The target is an Rpn family recombination-promoting nuclease/putative transposase from Cyanophyceae, possibly a single domain of it: MYDNTCKFLAESFSSDFAAWLLGQPITLTTLSPTELAVEPIRADALILLESDEIVLHIEFQTEPDPSMPFRMLDYRTRAFRRFPDKQMKQVVIYLMHSTSELVQQTIFEIPGTRHEFEVIRL

The starting binder is a 69-residue minibinder: QLSEKAIRLGLLAQGYLHVYKKKKKKSGKSTKSDLEKAEKKHKKLIKSLLKKDPEEAEKAYDEFIKAVQ

Co-folded model of the target and the binder:
């Protein structure tokens, strides 16, 4: 009932999320996570929206997750495989205040690979 | 259309509701009445967002926060 209000809002008001997160009130439609993966995806915190030009990937987090930067890269590569010509915007939205250094991370970096994503702390 | 402010209120409300329910489970002093009041106020907020009434949404948010803090 309340456990996925963020998903409900993002899917019901996707144009308003586009205005907020993309700077453009474009029409977005829900993209099934299964189009990007054969393995299970935790859909209760994951939102994928798309248009002809862009994929918007949103992660809603109450508590920080140390695997988040890798997960952002993982989905970026999956989206590129499926939609190589679309741009992608990736945003982690932390719902609650946290003193953890993890909510400050905006980059996944290992030798030879650097991937950036955006973070919004509400 | 929902403004960024209205969206943020809905998202924050979910975060606060999650923390409230977690606290009540840990304390072992969860009462049905307290949880029902918080959920009712949360539903009122979601309803105001669906109506796209920003002033009602802010009022409903404030009432919800009082119930869960």
């Amino acid at each position: 009932m309340y456990d996925n209000t963020c998903k409900f809002l993002a899917e019901s008001f996707s144009s308003d999320f586009a205005a907020w997160l993309l700077g453009q009130p474009i029409t977005l439609t829900t993209l099934s996570p299964t189009e990007l993966a054969v393995e299970p995806i935790r859909a209760d915190a994951l939102i994928l929206l798309e248009s002809d030009e862009i994929v918007l990937h949103i992660e809603f987090q109450t508590e920080p997750d140390p695997s988040m930067p890798f997960r952002m890269l993982d989905y970026r590569t999956r989206a590129f495989r499926r939609f190589p010509d679309k741009q992608m915007k990736q945003v982690v939205i932390y719902l609650m205040h946290s003193t953890s250094e993890l909510v400050q991370q905006t980059i996944f970096e290992i030798p030879g690979t650097r991937h950036e994503f955006e973070v919004i702390r509400l | 259309q929902l403004s960024e402010k209205a969206i943020r209120l809905g998202l924050l409300a979910q975060g606060y509701l999650h923390v409230y329910k977690k606290k009540k489970k840990k304390s072992g002093k969860s009462t049905k009445s307290d949880l029902e009041k918080a959920e009712k106020k949360h539903k009122k907020l979601i309803k105001s967002l669906l109506k796209k009434d920003p002033e009602e949404a802010e009022k409903a948010y404030d009432e919800f926060i009082k119930a869960v803090q």

The site combines the target's helical residues T5, C6, F8, L9, D16, F17 and W20, strand residues F60, I93 and I120, and loop residues F13, T62, E63, L95, M96 and L122. The binder meets it with two helices and adjoining loop residues.

Nothing here is measured in a lab: every structure and every outcome is a computational prediction. Each trial mutates the binder and compares the variant with the incumbent, the best design so far.

## Trial 1: Q14E

Q: Is Q14E a gain or a loss for binding?

A: A predicted gain. On the binder's first helix, Q14 rests against target T5 and C6 and hydrogen-bonds to the backbone of T5. Glutamate keeps both neighbours and still bonds to T5. Its shape is similar, and its charged carboxylate may be the better hydrogen-bond acceptor here. This variant becomes the incumbent.

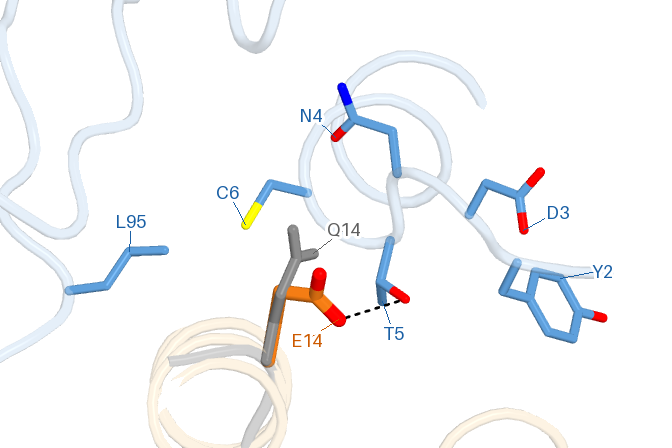
Q14E near target T5 and C6, with the old side chain in gray, the new one in orange and target residues in blue. Dashes in these pictures mark polar contacts in a single prediction; only those that persist from model to model count as bonds in the text.

## Trial 2: R8N

Q: Is binding impaired by R8N?

A: Yes, severely, the prediction says. R8, on the first helix, lies against target L122, and with asparagine the binder cannot be placed reliably. Arginine's long stem may cover that leucine in a way a short, polar side chain cannot. R8 stays.

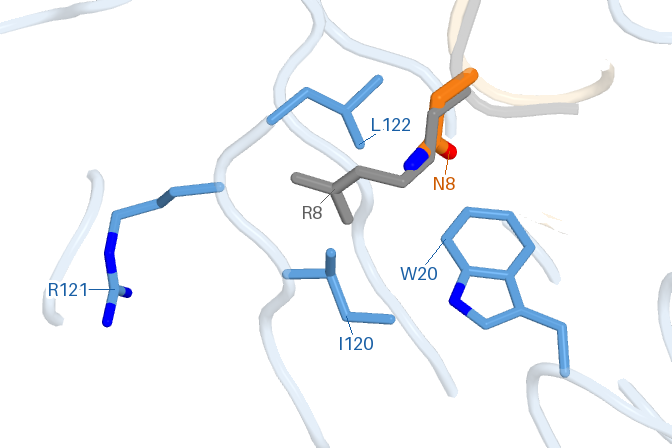
R8N with target W20, I120, R121 and L122.

## Trial 3: L11W

Q: Does the L11W variant gain or lose affinity for the target?

A: It loses much of its predicted affinity. L11 reaches from the first helix into a hydrophobic pocket formed by target C6, F17, W20, F60 and L122. The tryptophan variant has no dependable bound structure, probably because the large double ring does not fit where leucine does.

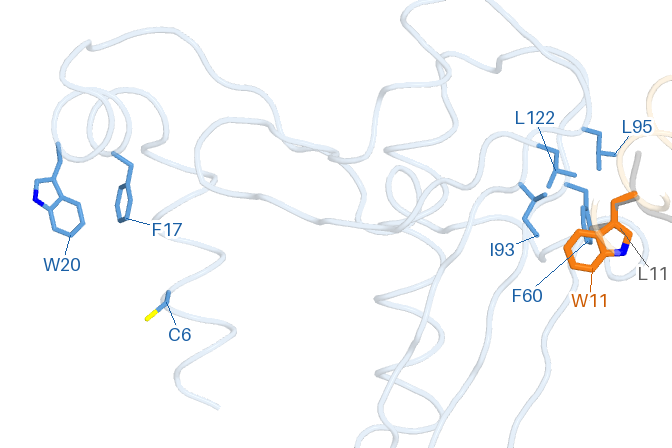
L11W among target C6, F17, W20, F60 and L122.

## Trial 4: L2N+R8Y

Q: Would you call L2N+R8Y a gain or a loss?

A: A large loss, as modelled. L2, in the binder's opening loop, touches target F13 and D16 and makes a backbone hydrogen bond to D16, while R8 covers target L122. With both replaced, the binding position becomes uncertain. The earlier R8N result makes position 8 a suspect, but neither of these mutations is tested alone.

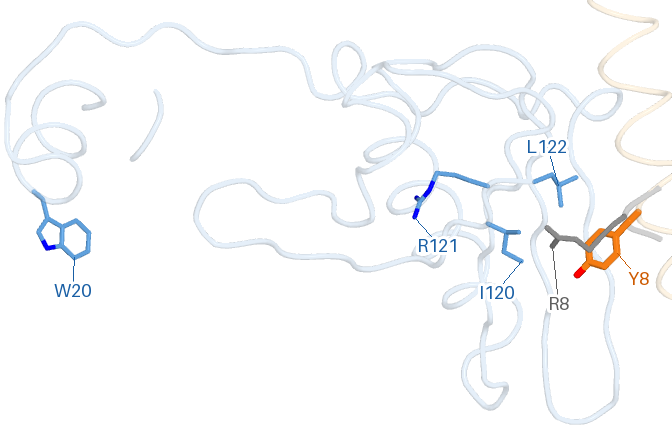
The R8Y mutation with target W20, I120, R121 and L122.

## Trial 5: H18Y

Q: Does H18Y impair binding?

A: Not at all; predicted binding is enhanced. H18, on the first helix, touches only target T62. Tyrosine keeps that contact, extends to target E63 and M96, and hydrogen-bonds to E63. A longer ring with a hydroxyl tip appears to suit this partly polar patch. H18Y joins Q14E in the incumbent.

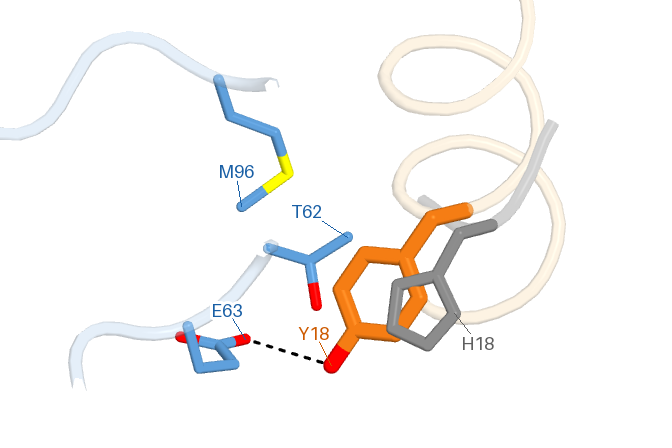
H18Y beside target T62, E63 and M96.

## Trial 6: K52E

Q: Tell me whether K52E gains or loses affinity.

A: Computed affinity falls sharply. In the incumbent, K52 sits in a loop after the second helix and leans on target F13. The glutamate variant settles into no convincing arrangement. Lysine's positive charge may suit an aromatic face with the acidic target D16 nearby, whereas a negative charge would not.

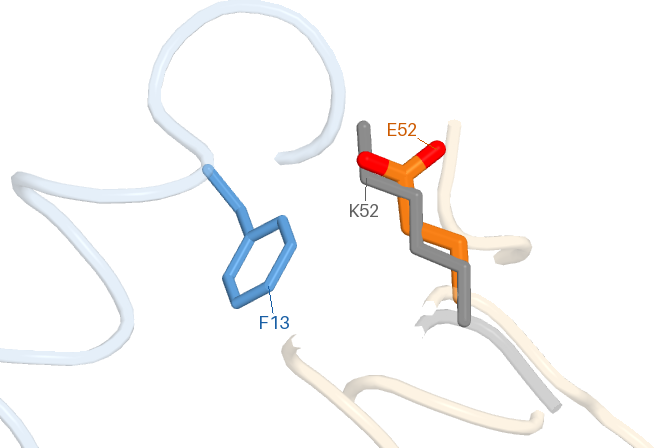
K52E next to target F13.

## Trial 7: Y18L

Q: Is Y18L a gain or a loss, in your view?

A: Seemingly neither; the prediction is a wash. Leucine retains target T62 but gives up tyrosine's contacts with E63 and M96, including the hydrogen bond. Elsewhere, binder Y16 picks up target M96, which may compensate, and binder K52 leaves target F13. Tyrosine's hydrogen bond therefore looks dispensable. The incumbent keeps Y18.

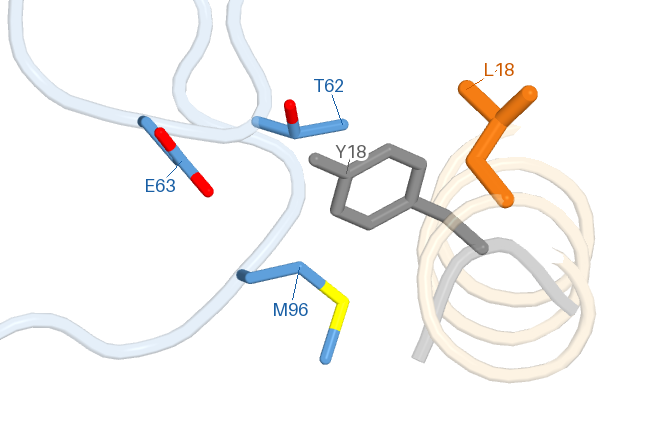
Y18L with target T62, E63 and M96.

## Trial 8: L11A

Q: Is binding impaired by L11A?

A: Yes, it is predicted to be badly impaired. Leucine's contacts in the pocket around target F17, W20 and F60 give way to a complex that cannot be modelled with confidence. Alanine's lone methyl group presumably leaves the pocket unfilled, so too little bulk seems as costly as too much.

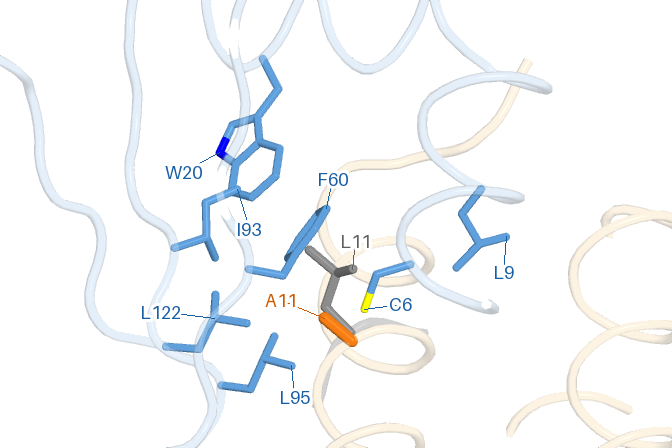
L11A among target C6, W20, F60 and L122.

## Trial 9: I7M

Q: Does the I7M variant gain or lose affinity?

A: It is expected to lose a great deal. I7, one helical turn before binder L11, nestles against target D16, F17 and W20. Methionine is also hydrophobic, yet the variant finds no reliable placement. Isoleucine's compact, branched shape may fit this surface better than a longer, flexible chain.

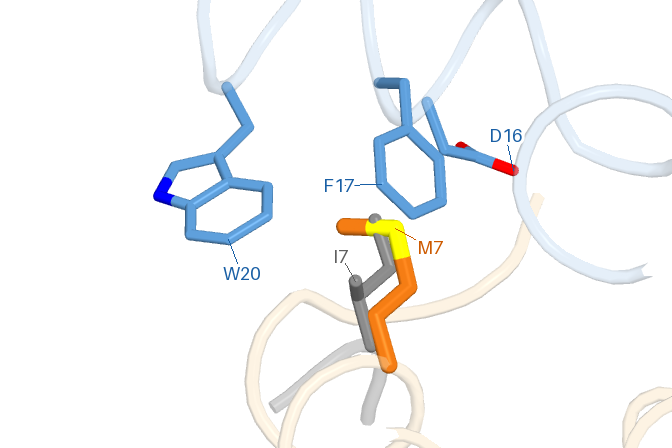
I7M against target D16, F17 and W20.

## Trial 10: L11F

Q: Would you judge L11F a gain or a loss for binding?

A: A heavy predicted loss. Phenylalanine might seem a natural partner for target F17, W20 and F60, but the well-defined complex seen with leucine disappears. Taken with tryptophan and alanine, this suggests that the pocket selects for size and shape as well as hydrophobicity.

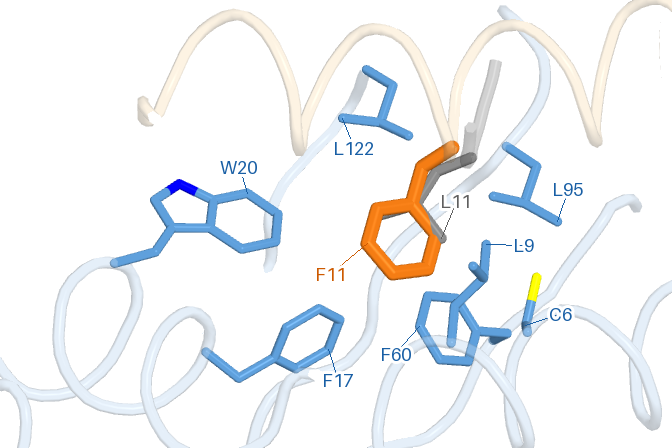
L11F among target C6, F17, W20, F60 and L122.

## Trial 11: Q1G+V19D

Q: Does Q1G+V19D impair binding?

A: No, modelled binding is enhanced. At the binder's N-terminus, glycine only grazes target D16, as glutamine does. On the first helix, aspartate lies against target M96, as valine does. These unchanged contacts do not explain the gain, and neither mutation can be credited separately. Both enter the incumbent, alongside Q14E and H18Y.

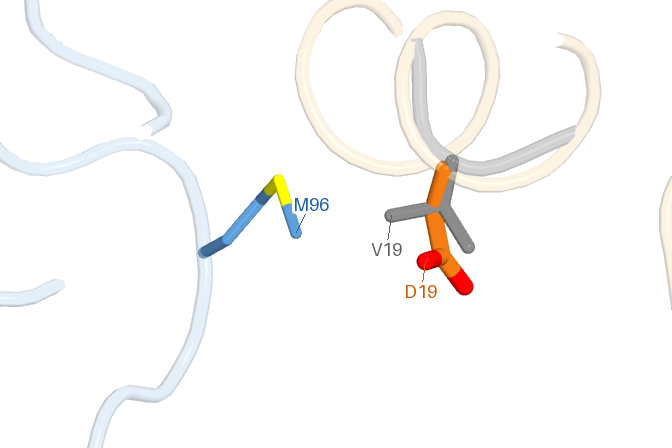
The V19D mutation beside target M96.

## Trial 12: H42Q+K52E

Q: Tell me whether H42Q+K52E gains or loses affinity.

A: Predicted affinity drops steeply. H42, on the second helix, rests on target T5, and K52 on target F13. The double variant has no trustworthy bound position. K52E is already very damaging alone in trial 6, so this result says little about H42Q.

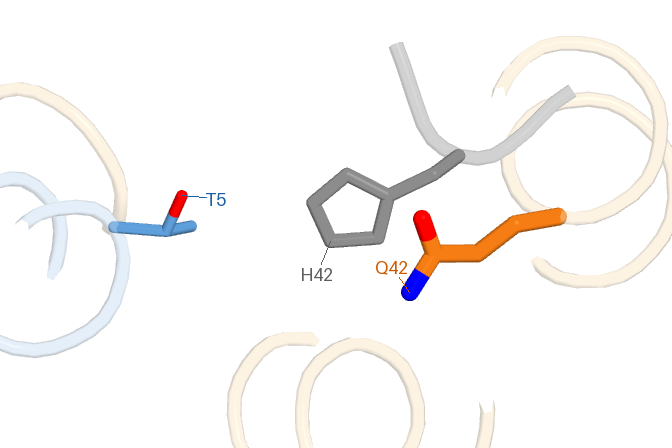
H42Q near target T5, with the variant laid onto the earlier design's pose.

## Trial 13: K43E

Q: Is K43E a gain or a loss for binding?

A: A loss, by the prediction. K43, on the second helix, touches target Y2 in the starting design but has no lasting target contact in the incumbent, and neither does glutamate. Direct contacts thus offer no explanation. Reversing the charge might affect the binder's own helices or its longer-range attraction to the target.

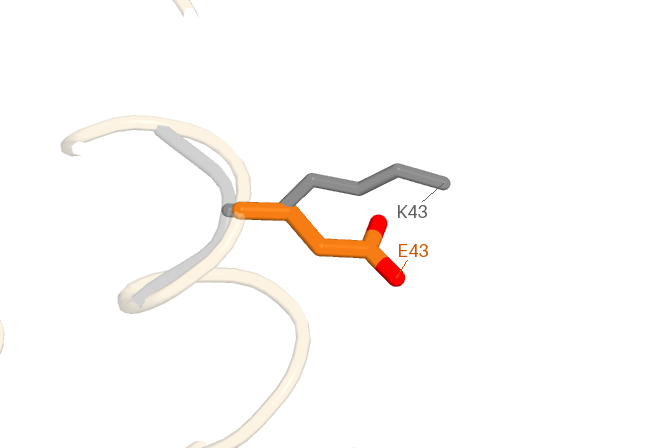
K43E, with no target residue close enough to be drawn.

## Trial 14: L12K

Q: Is binding impaired by L12K?

A: Yes, computed binding is impaired. L12, on the first helix, touches target L122. Lysine keeps that contact, and binder L11 even adds one with target I93. A charged side chain is probably a poorer companion for the target's leucine, although the contact survives. L12 stays.

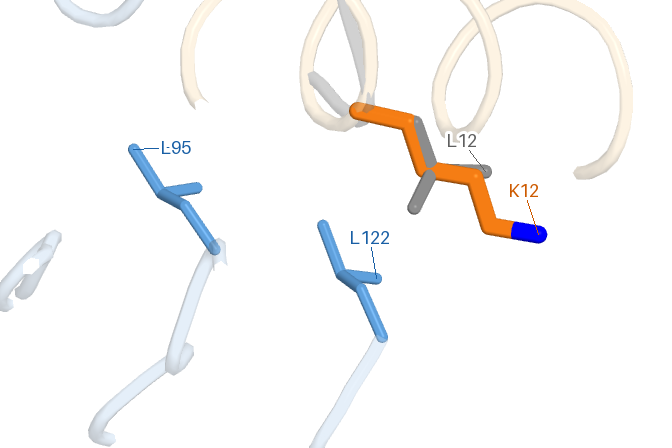
L12K with target L95 and L122.

## Trial 15: L50V

Q: Does the L50V variant gain or lose affinity?

A: Neither; predicted affinity is about unchanged. L50, on the second helix, spans target F8 and F13, while the shorter valine reaches only F8. Binder L2 and K52 also touch target F13, which may make this contact expendable. With nothing gained, the incumbent keeps L50.

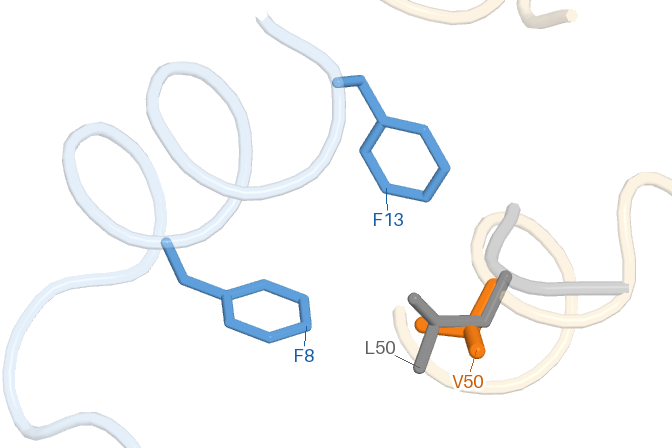
L50V beside target F8 and F13.

## Trial 16: H42Q

Q: Would you call H42Q, on its own, a gain or a loss?

A: A large predicted loss. Histidine sits firmly against target T5, whereas glutamine merely brushes it. The flat ring may provide a seat that a flexible amide cannot. Each mutation from trial 12 thus proves very costly by itself in these models.

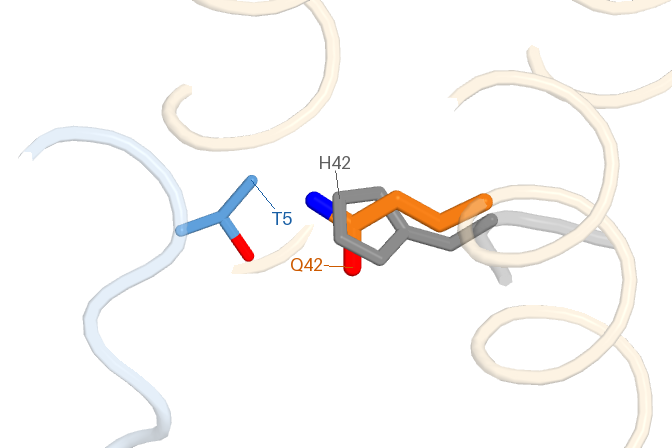
H42Q next to target T5.

## Trial 17: E4I

Q: Does E4I impair binding?

A: Yes, greatly, as modelled. Near the start of the first helix, E4 both lies against target W20 and hydrogen-bonds to it. With isoleucine, the binder's placement is unresolved. Tryptophan's ring carries an NH donor, and a purely hydrophobic replacement cannot accept its hydrogen bond, which may account for the loss.

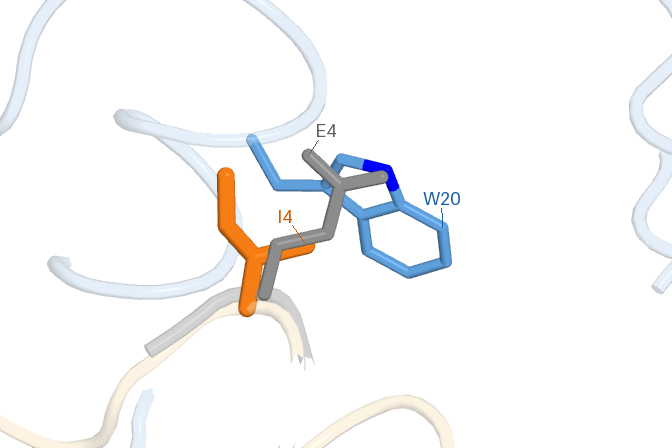
E4I beside target W20.

## Trial 18: L11K

Q: Tell me whether L11K gains or loses affinity.

A: It loses heavily in predicted affinity. Leucine's fit among target C6, F17, W20, F60 and L122 is replaced by no credible bound structure. Lysine differs in shape and would bring a charge into a nonpolar pocket, a likely penalty. None of the replacements tried at this position comes close to leucine.

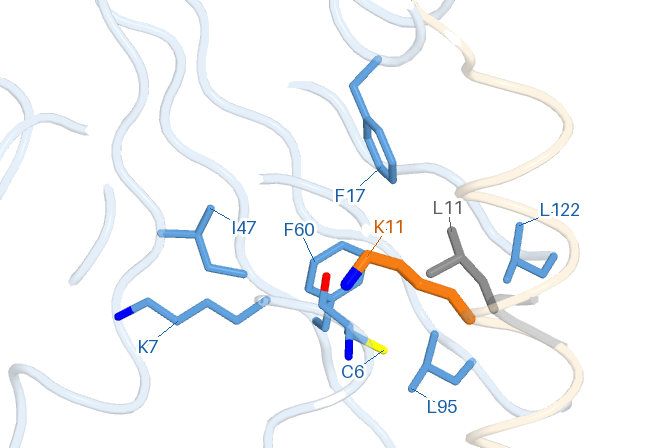
L11K near target C6, F17, F60 and L122, with the variant laid onto the earlier design's pose.

## Trial 19: G1H

Q: Is G1H a gain or a loss, in your view?

A: Seemingly neither, as computed. Glycine makes only glancing contact with target D16, while histidine forms a hydrogen bond to it. At a chain end that is probably mobile and exposed to water, such a bond may be worth little. G1 stays.

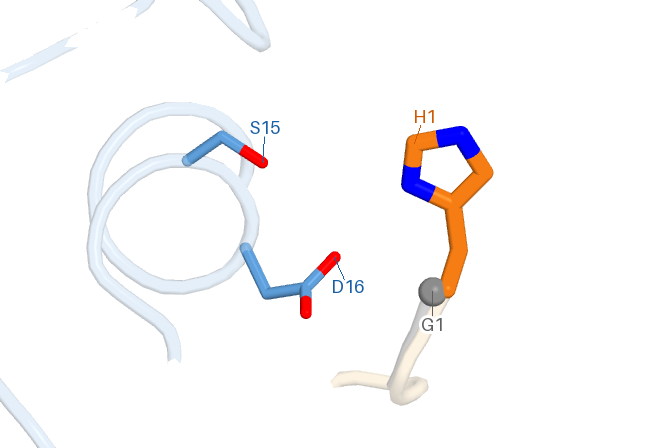
G1H with target S15 and D16.

## The design and its target

The best design overall comes from trial 11 and carries Q1G+Q14E+H18Y+V19D. It is predicted to bind far better than the starting binder, with a confidently modelled interface.

Its sequence is: GLSEKAIRLGLLAEGYLYDYKKKKKKSGKSTKSDLEKAEKKHKKLIKSLLKKDPEEAEKAYDEFIKAVQ

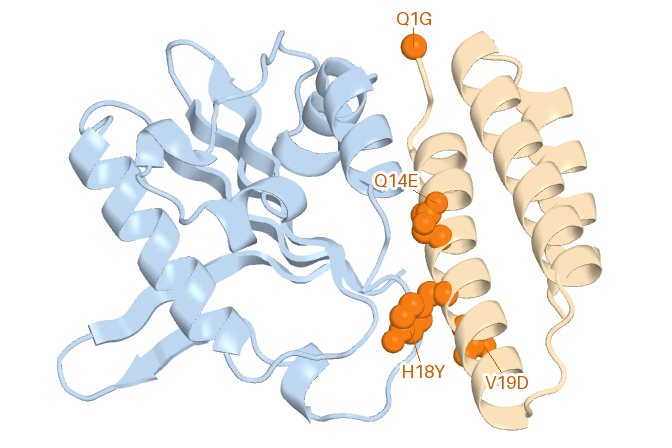
The whole final complex, with the target in pale blue, the binder in pale orange and side chains that differ from the start as orange spheres.

The predictions favor a closely fitted hydrophobic core on the binder's first helix. Leucine at position 11 fills the pocket of target C6, F17, W20, F60 and L122, and branched isoleucine at 7 meets target D16, F17 and W20. Beside target L122, they prefer long arginine at 8 and nonpolar leucine at 12.

Around that core, they favor glutamates at binder positions 4 and 14, hydrogen-bonding to target W20 and T5, along with histidine at 42 against target T5 and lysine at 52 by target F13. Position 18, facing target T62, does well with tyrosine or leucine. G1 and D19 are supported only as a pair. Binder K22 keeps a salt bridge to target E63, but its value is untested.

There is some latitude at binder positions 1 and 50, where adding a hydrogen bond or trimming a contact changes little. The predictions argue against making position 11 smaller, aromatic or charged, putting methionine at 7 or lysine at 12, shortening R8 to asparagine, replacing E4 with isoleucine or H42 with glutamine, and reversing the charge of K43 or K52.